Student: The target is a DUF6538 domain-containing protein from Rhodobacterales: MIRLEAVTGHTRLARRGPVYYHRAAVPQDIKDSYPKAEETFSLKTKDRAEALRLVRLAAVEVDRRSDEHRRKVGLERANILDDLTPDQIALTKAAYFRHLLDEDEDTRLGGFVELDDDGRVMGDLPEDPLPTFEEHGEVSEDWATFTRHQYARGKSDAFWRDEADEVLGWEGINLRLSPSSPSRPRLVRALQEAVLDASEAIRSRQMGIVIPTPKAPSAPSPEAPLLSGKVREWIAEKSRADWSEKAQDDHRQSNARKLVMP
The starting nanobody is: EVQLQASGGGLVQPGGSLRLSCAASGISRIINRMSWYRQAPGKQREVVATIRITEIADYQDSVEGRFTISRDMAKNTVYLQMNSLKPEDTAVYFCNALIGGALPILYWGQGTQVTVSS

In silico complex, binder last:
């Protein structure tokens, strides 16, 4: 039986036979709530130089996952609000709009497949499923049409409730809202408006018109000066976000995205 | 997580009917479209019918007029009513769903066998 063996001088790098792995124990402060005891996975390479590069990228992503887990546990302990202010709704809408445009940009950067007359993928098959350019636009337009229909009728269903809760919990917002809050209809309408606004920008991008993704606002200031641990956490998170945003987005898209089929 | 459960396949005589169902569970995002595909032995998987979030339905030419795709949004379930079945409709039928808004993900269900023979 070939065992996973540590690589001397590299605390997160291990090897099983000729293949290199990332390996790290989950930090003690989140161990009781984290779904795994360690983050161990193949780097899918036998080349040491490549493994050294990949393990650094993997380590950044693993640290980001740990920090996100800490944030979510903290959010679960936060007070549940009865209502949202107009500024909180506006913040949430702006974050959702940026997210929709970031995801559109990432899809375009990931590339599109082309199909021949028989519906077969032309050229080399990508490792992960990718849409065609036309499918991407069609899906976006269908979503916009549906959202516009609901918006005009004032509809709010379980999907929008769940979407609203998800967005409120994002980094930079970190809010919990009572399921019965009178603010929920106003928040849902704001999210629907963000979808409709994003769909117009995406339609323009489909035509080759440059529509930049709005930049995120400055990092939220902590309420009062707190222990240096909170300051270090914020700095580490911002630093990792700058380096790992593409890796994080590629990981989410690569692992979850599937080819859109006509 | 998201799971699609297809059912309703079976053995039927030519000219008969079957109704396939595909129930989606674990849905936390909007379903943009749901489709039925089929794969006969030795052939490529082919799309049979699609129903979009806009309620527009699209059909393969060979089944148009005989098959009807529909959905129940409350149950997150898509149906394929197959009438006037022919031996060439014999295949494993698969459902899929494209879930999400701006960055949707495609999920596949397990196949269900449809056999049309005397």
């Amino acid at each position: 039986m070939i065992r996973l063996e540590a690589v001397t001088g590299h605390t997160r790098l291990a090897r099983r036979g000729p293949v290199y792995y990332h390996r790290a124990a989950v930090p003690q402060d989140i161990k009781d709530s984290y779904p795994k005891a360690e983050e161990t996975f193949s780097l899918k390479t036998k080349d040491r130089a490549e493994a050294l590069r990949l393990v650094r990228l993997a380590a950044v992503e693993v640290d980001r996952r740990s920090d996100e887990h800490r944030r979510k546990v903290g959010l679960e302990r936060a007070n549940i609000l009865d209502d949202l202010t107009p500024d909180q709704i506006a913040l949430t809408k702006a974050a959702y709009f940026r997210h929709l445009l970031d995801e559109d940009e990432d899809t375009r950067l990931g590339g599109f497949v082309e199909l021949d007359d028989d519906g077969r993928v032309m050229g080399d098959l990508p490792e992960d499923p990718l849409p065609t350019f036309e499918e991407h636009g069609e899906v976006s337009e269908d979503w916009a049409t549906f959202t516009r229909h609901q918006y005009a009728r004032g509809k709010s269903d379980a999907f929008w409730r769940d979407e609203a809760d998800e967005v409120l919990g994002w980094e930079g917002i970190n809010l919990r809202l009572s399921p019965s809050s009178p603010s929920r209809p106003r928040l849902v309408r704001a999210l629907q408006e963000a979808v409709l606004d994003a769909s117009e920008a995406i339609r323009s991008r489909q035509m080759g018109i440059v529509i930049p993704t709005p930049k995120a606002p400055s990092a939220p200031s902590p309420e009062a000066p707190l222990l240096s641990g909170k300051v270090r956490e914020w700095i580490a998170e911002k630093s990792r976000a700058d380096w790992s945003e593409k890796a994080q987005d590629d990981h989410r898209q690569s692992n979850a995205r599937k080819l859109v089929m006509p | 997580e998201v799971q699609l459960q297809a059912s309703g396949g079976g053995l039927v005589q030519p000219g008969g009917s079957l109704r396939l169902s595909c129930a989606a569970s674990g849905i936390s995002r909007i379903i943009n479209r749901m489709s039925w595909y089929r794969q006969a032995p030795g052939k490529q998987r082919e799309v049979v019918a699609t129903i979009r979030i806009t309620e527009i339905a699209d059909y393969q030419d060979s089944v148009e007029g005989r098959f009807t795709i529909s959905r129940d949004m409350a149950k997150n379930t898509v149906y394929l009513q197959m009438n006037s079945l022919k031996p060439e409709d014999t295949a494993v039928y698969f459902c899929n769903a494209l879930i999400g808004g701006a960055l949707p993900i495609l999920y596949w269900g397990q196949g269900t066998q449809v056999t049309v023979s005397s």
Where do they meet?

Tutor: At a mostly helical site, where the target's acidic Glu138, Asp142 and Glu163 accompany aromatic Trp143, Phe146 and Phe159. The binder's CDR1 and CDR2 loops supply most contacts. Numbering is sequential, not by an antibody scheme. All structures and binding changes here are computed predictions, not observations.

Student: What does I105E do in CDR3, where Ile105 has no stable target contact?

Tutor: Predicted affinity stays about level, so the starting design remains the running best. The glutamate only grazes the target's Ala256 and Arg257.

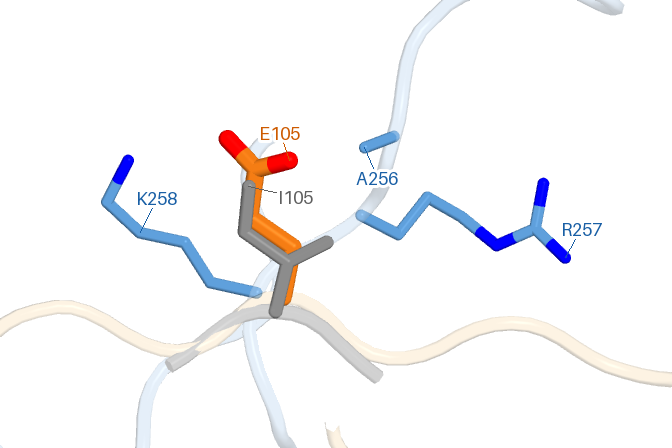
I105E, with the old side chain gray, the new orange, and target Ala256, Arg257 and Lys258 blue. Dashes in these pictures mark polar contacts in a single prediction; a bond that most other predictions lack is treated as absent in the text.

Student: Ile53 in CDR2 rests against the target's Asp142, Trp143 and Phe146. What about I53G?

Tutor: Computed binding goes down sharply, and no reliable pose emerges. Removing the side chain probably costs hydrophobic contact with both rings.

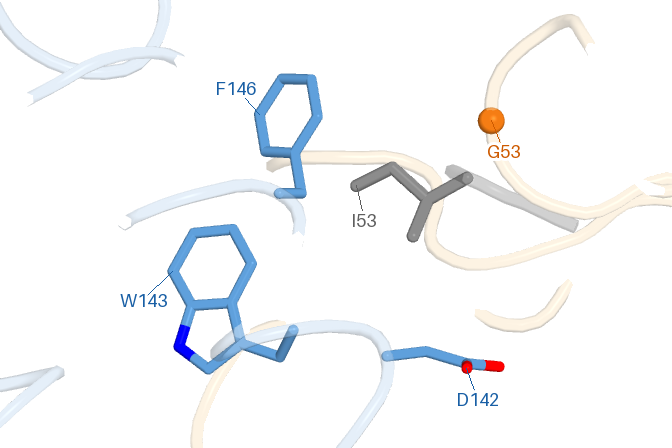
I53G, overlaid on the earlier pose beside target Asp142, Trp143 and Phe146.

Student: And L106F, at a CDR3 leucine with no lasting target contact?

Tutor: Computed binding hardly moves, and leucine stays. The ring reaches the target's Pro129, apparently adding little.

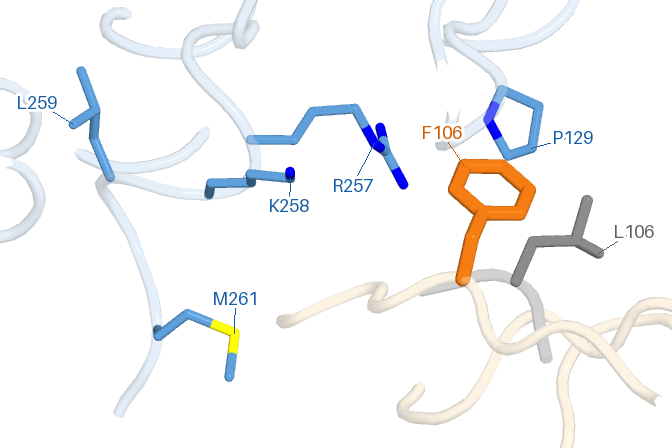
L106F near target Pro129, Arg257 and Leu259.

Student: Arg52 in CDR2 forms a salt bridge with the target's Glu138 and touches Asp142. How does R52Y fare?

Tutor: Predicted affinity is lower. Tyrosine touches both acids and hydrogen-bonds to Glu138, but the binder's Arg33 trades its bridges to them for one to the target's Glu135. This acidic patch seems to prefer a positive charge.

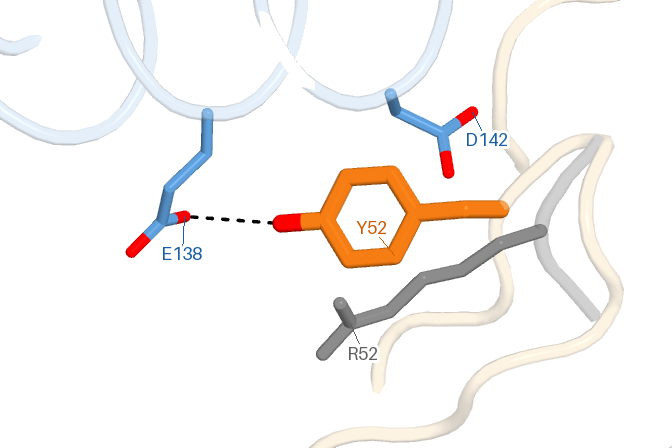
R52Y beside target Glu138 and Asp142.

Student: Thr54 in the same loop contacts the target's Asp142 and Thr145. What follows from T54I?

Tutor: The modelled interface improves, making this design the running best. Isoleucine keeps the same partners, perhaps fitting them more snugly, and the binder's Arg52 now also packs against Glu138.

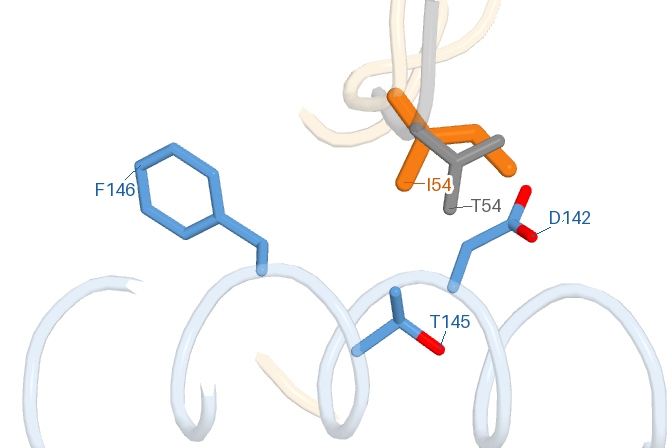
T54I beside target Asp142, Thr145 and Phe146.

Student: What about G101S? This CDR3 glycine just brushes the target's Trp143.

Tutor: Predicted affinity is essentially unchanged, so glycine remains. Serine does lie against Trp143, but may cover too little of it to matter.

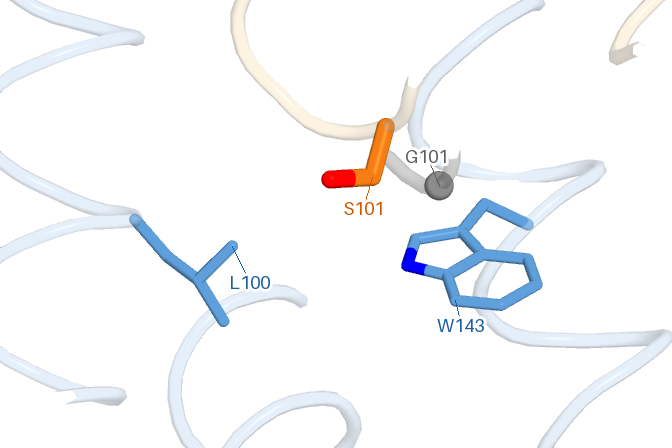
G101S near target Leu100 and Trp143.

Student: Asn32 in CDR1 hydrogen-bonds to the target backbone at Val139. What does N32R do?

Tutor: It is predicted to strengthen binding, and joins T54I in the running best. Arginine lies against the target's Trp143, possibly through cation–π attraction. The pose also shifts: the binder's Gln44 gains a hydrogen bond to the target backbone at Val121, while binder Arg33 loses its bridge to Asp142. The benefit may therefore not be purely local.

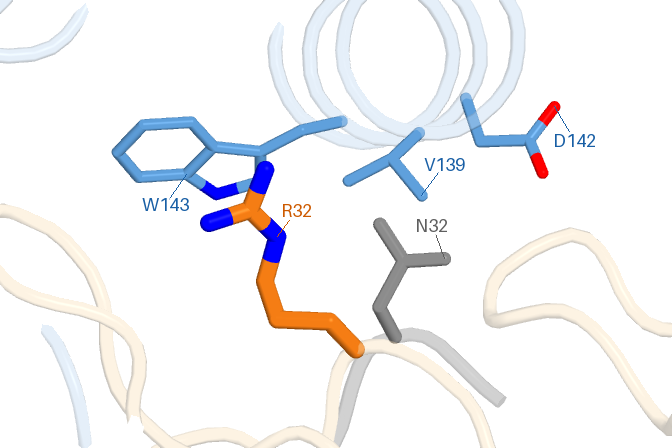
N32R beside target Val139, Asp142 and Trp143.

Student: Arg29 in CDR1 now forms a salt bridge with the target's Glu166. And R29L?

Tutor: Predicted affinity decreases. Leucine finds no consistent partner, so the lost charge pair is the likely cause.

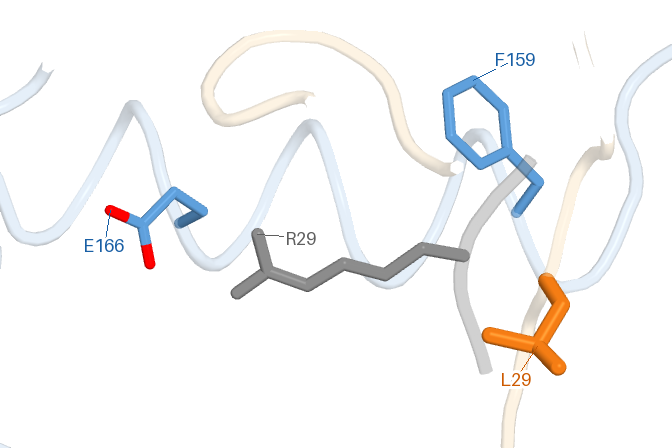
R29L near target Phe159 and Glu166.

Student: What happens with R32G, at the arginine lying against the target's Trp143?

Tutor: The modelled interface deteriorates greatly. Glycine holds no stable contact, whereas asparagine and arginine both reach the target, suggesting that this position needs some length.

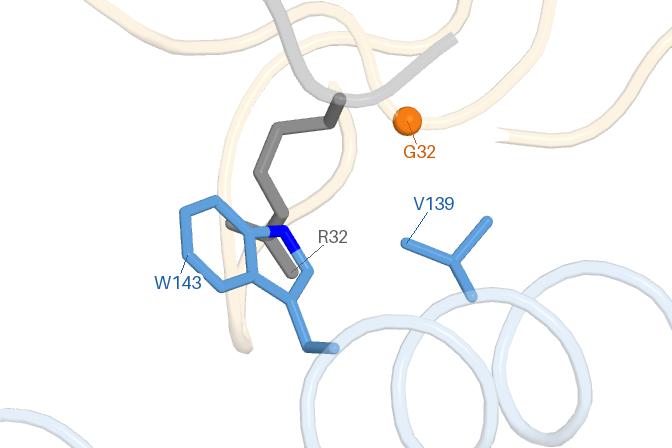
R32G near target Val139 and Trp143.

Student: The binder's Gly101 now skims the target's Tyr96, Trp143, Phe159 and Glu163. How about G101T?

Tutor: Computed binding is much the same, and the substitution is not kept. Threonine contacts Trp143, Phe159 and Glu163, hydrogen-bonding to the last. The cost of pulling polar groups out of water may offset those gains.

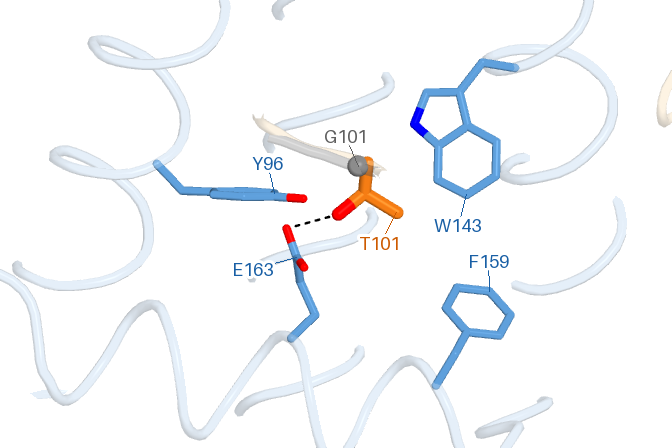
G101T among target Tyr96, Trp143, Phe159 and Glu163.

Student: The binder's Ile53 still touches the target's Asp142, Trp143 and Phe146. What does I53F give?

Tutor: Predicted affinity is far lower, with no dependable pose. Phenylalanine is hydrophobic too, but its rigid ring may not fit.

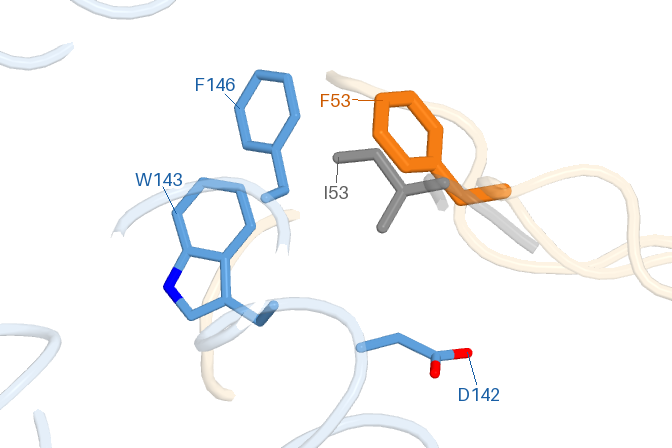
I53F beside target Asp142, Trp143 and Phe146.

Student: And I54Y, where isoleucine meets the target's Asp142 and Thr145?

Tutor: It is predicted to weaken binding severely. The binder cannot be placed with confidence; perhaps a space that accepts threonine and isoleucine is too tight for tyrosine.

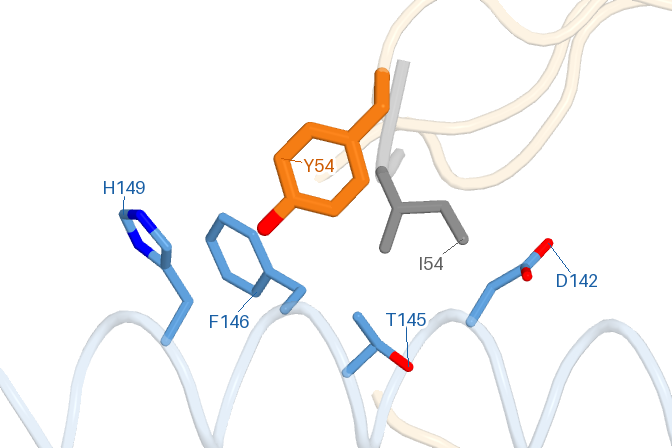
I54Y near target Asp142, Thr145, Phe146 and His149.

Student: The binder's Arg52 now bridges to both Glu138 and Asp142 on the target. What about R52N?

Tutor: Computed binding goes down steeply. Asparagine hydrogen-bonds to Asp142 but replaces neither salt bridge, and the binder's Ile53 and Ile54 lose contact with that aspartate. As with tyrosine, a neutral hydrogen bond seems a poor exchange for charge.

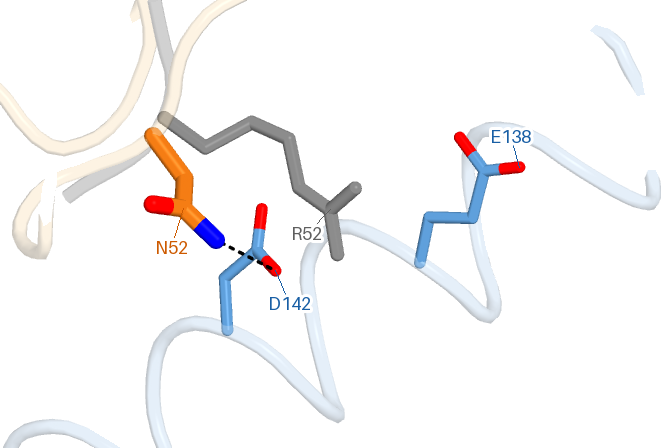
R52N beside target Glu138 and Asp142.

Student: How does I53Y fare, at the isoleucine facing the target's Asp142, Trp143 and Phe146?

Tutor: Predicted affinity decreases greatly, and there is no trustworthy pose to inspect. Bulk is a plausible problem, as with phenylalanine.

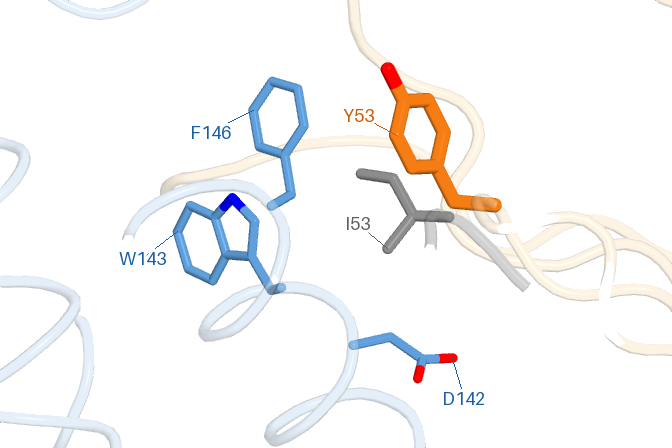
I53Y beside target Asp142, Trp143 and Phe146.

Student: And I53T, starting from those same contacts?

Tutor: Computed binding goes far down, again without a reliable pose. Threonine branches like isoleucine but is smaller and polar. Taken together, the substitutions here suggest that both shape and nonpolar surface matter.

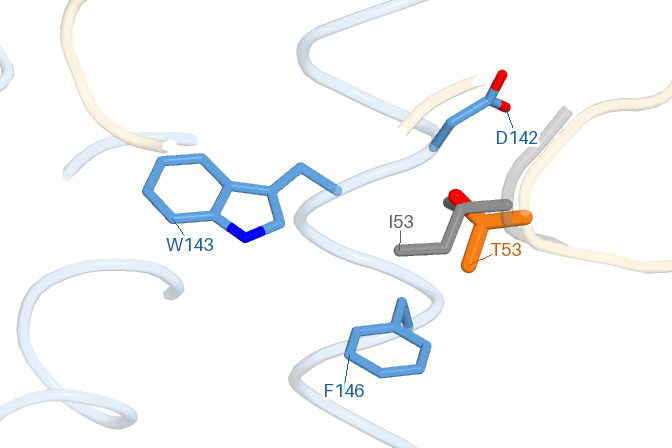
I53T beside target Asp142, Trp143 and Phe146.

Student: What does G101I do, given glycine's light touch on the target's Tyr96, Trp143, Phe159 and Glu163?

Tutor: Predicted affinity increases, and this becomes the running best. Isoleucine nestles against the target's Trp143, Phe159, Trp160 and Glu163. It probably covers the aromatic cluster better than the smaller, polar serine or threonine. Elsewhere, binder Gln44 gains contact with target Leu125, and binder Ile30 leaves Phe146.

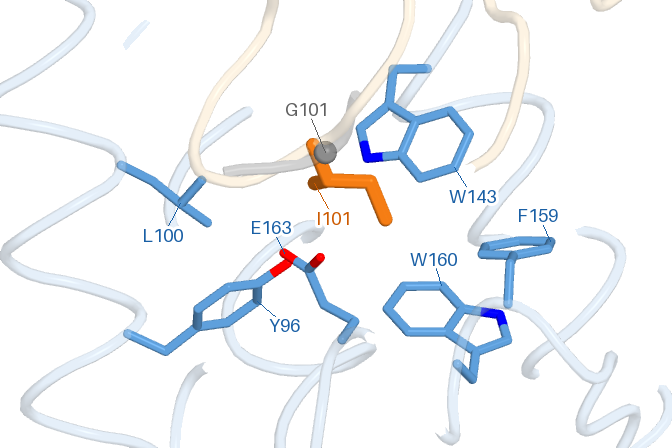
G101I among target Trp143, Phe159, Trp160 and Glu163.

Student: Which design is best overall?

Tutor: T54I+N32R+G101I, whose modelled interface is confident and whose predicted affinity is far higher than the starting design's: EVQLQASGGGLVQPGGSLRLSCAASGISRIIRRMSWYRQAPGKQREVVATIRIIEIADYQDSVEGRFTISRDMAKNTVYLQMNSLKPEDTAVYFCNALIGIALPILYWGQGTQVTVSS

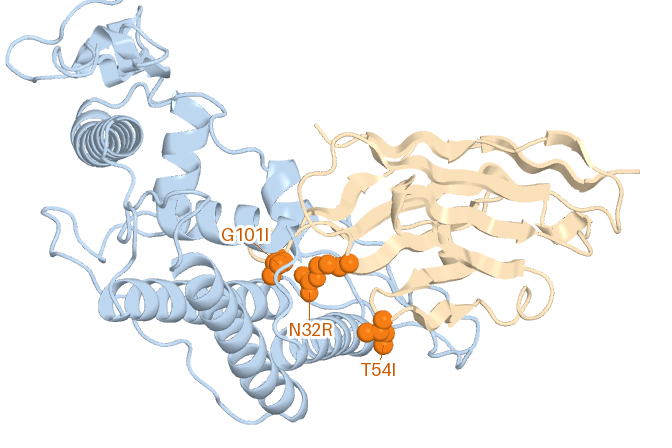
The final complex, with the target pale blue, the binder pale orange and the substituted side chains as orange spheres.

Student: So what does this target want from a binder?

Tutor: The predictions favor aliphatic side chains against its aromatic rings and positive charge against its acids. On the binder, that means isoleucine at 53 and 101 around the target's Trp143, another at 54 against Asp142 and Thr145, and arginine at 32 reaching Trp143. They also favor arginine at 52, paired with the target's Glu138 and Asp142, and arginine over leucine at 29. They argue against neutral replacements at 52, aromatic rings at 53 or 54, a small or polar residue at 53, and glycine at 32.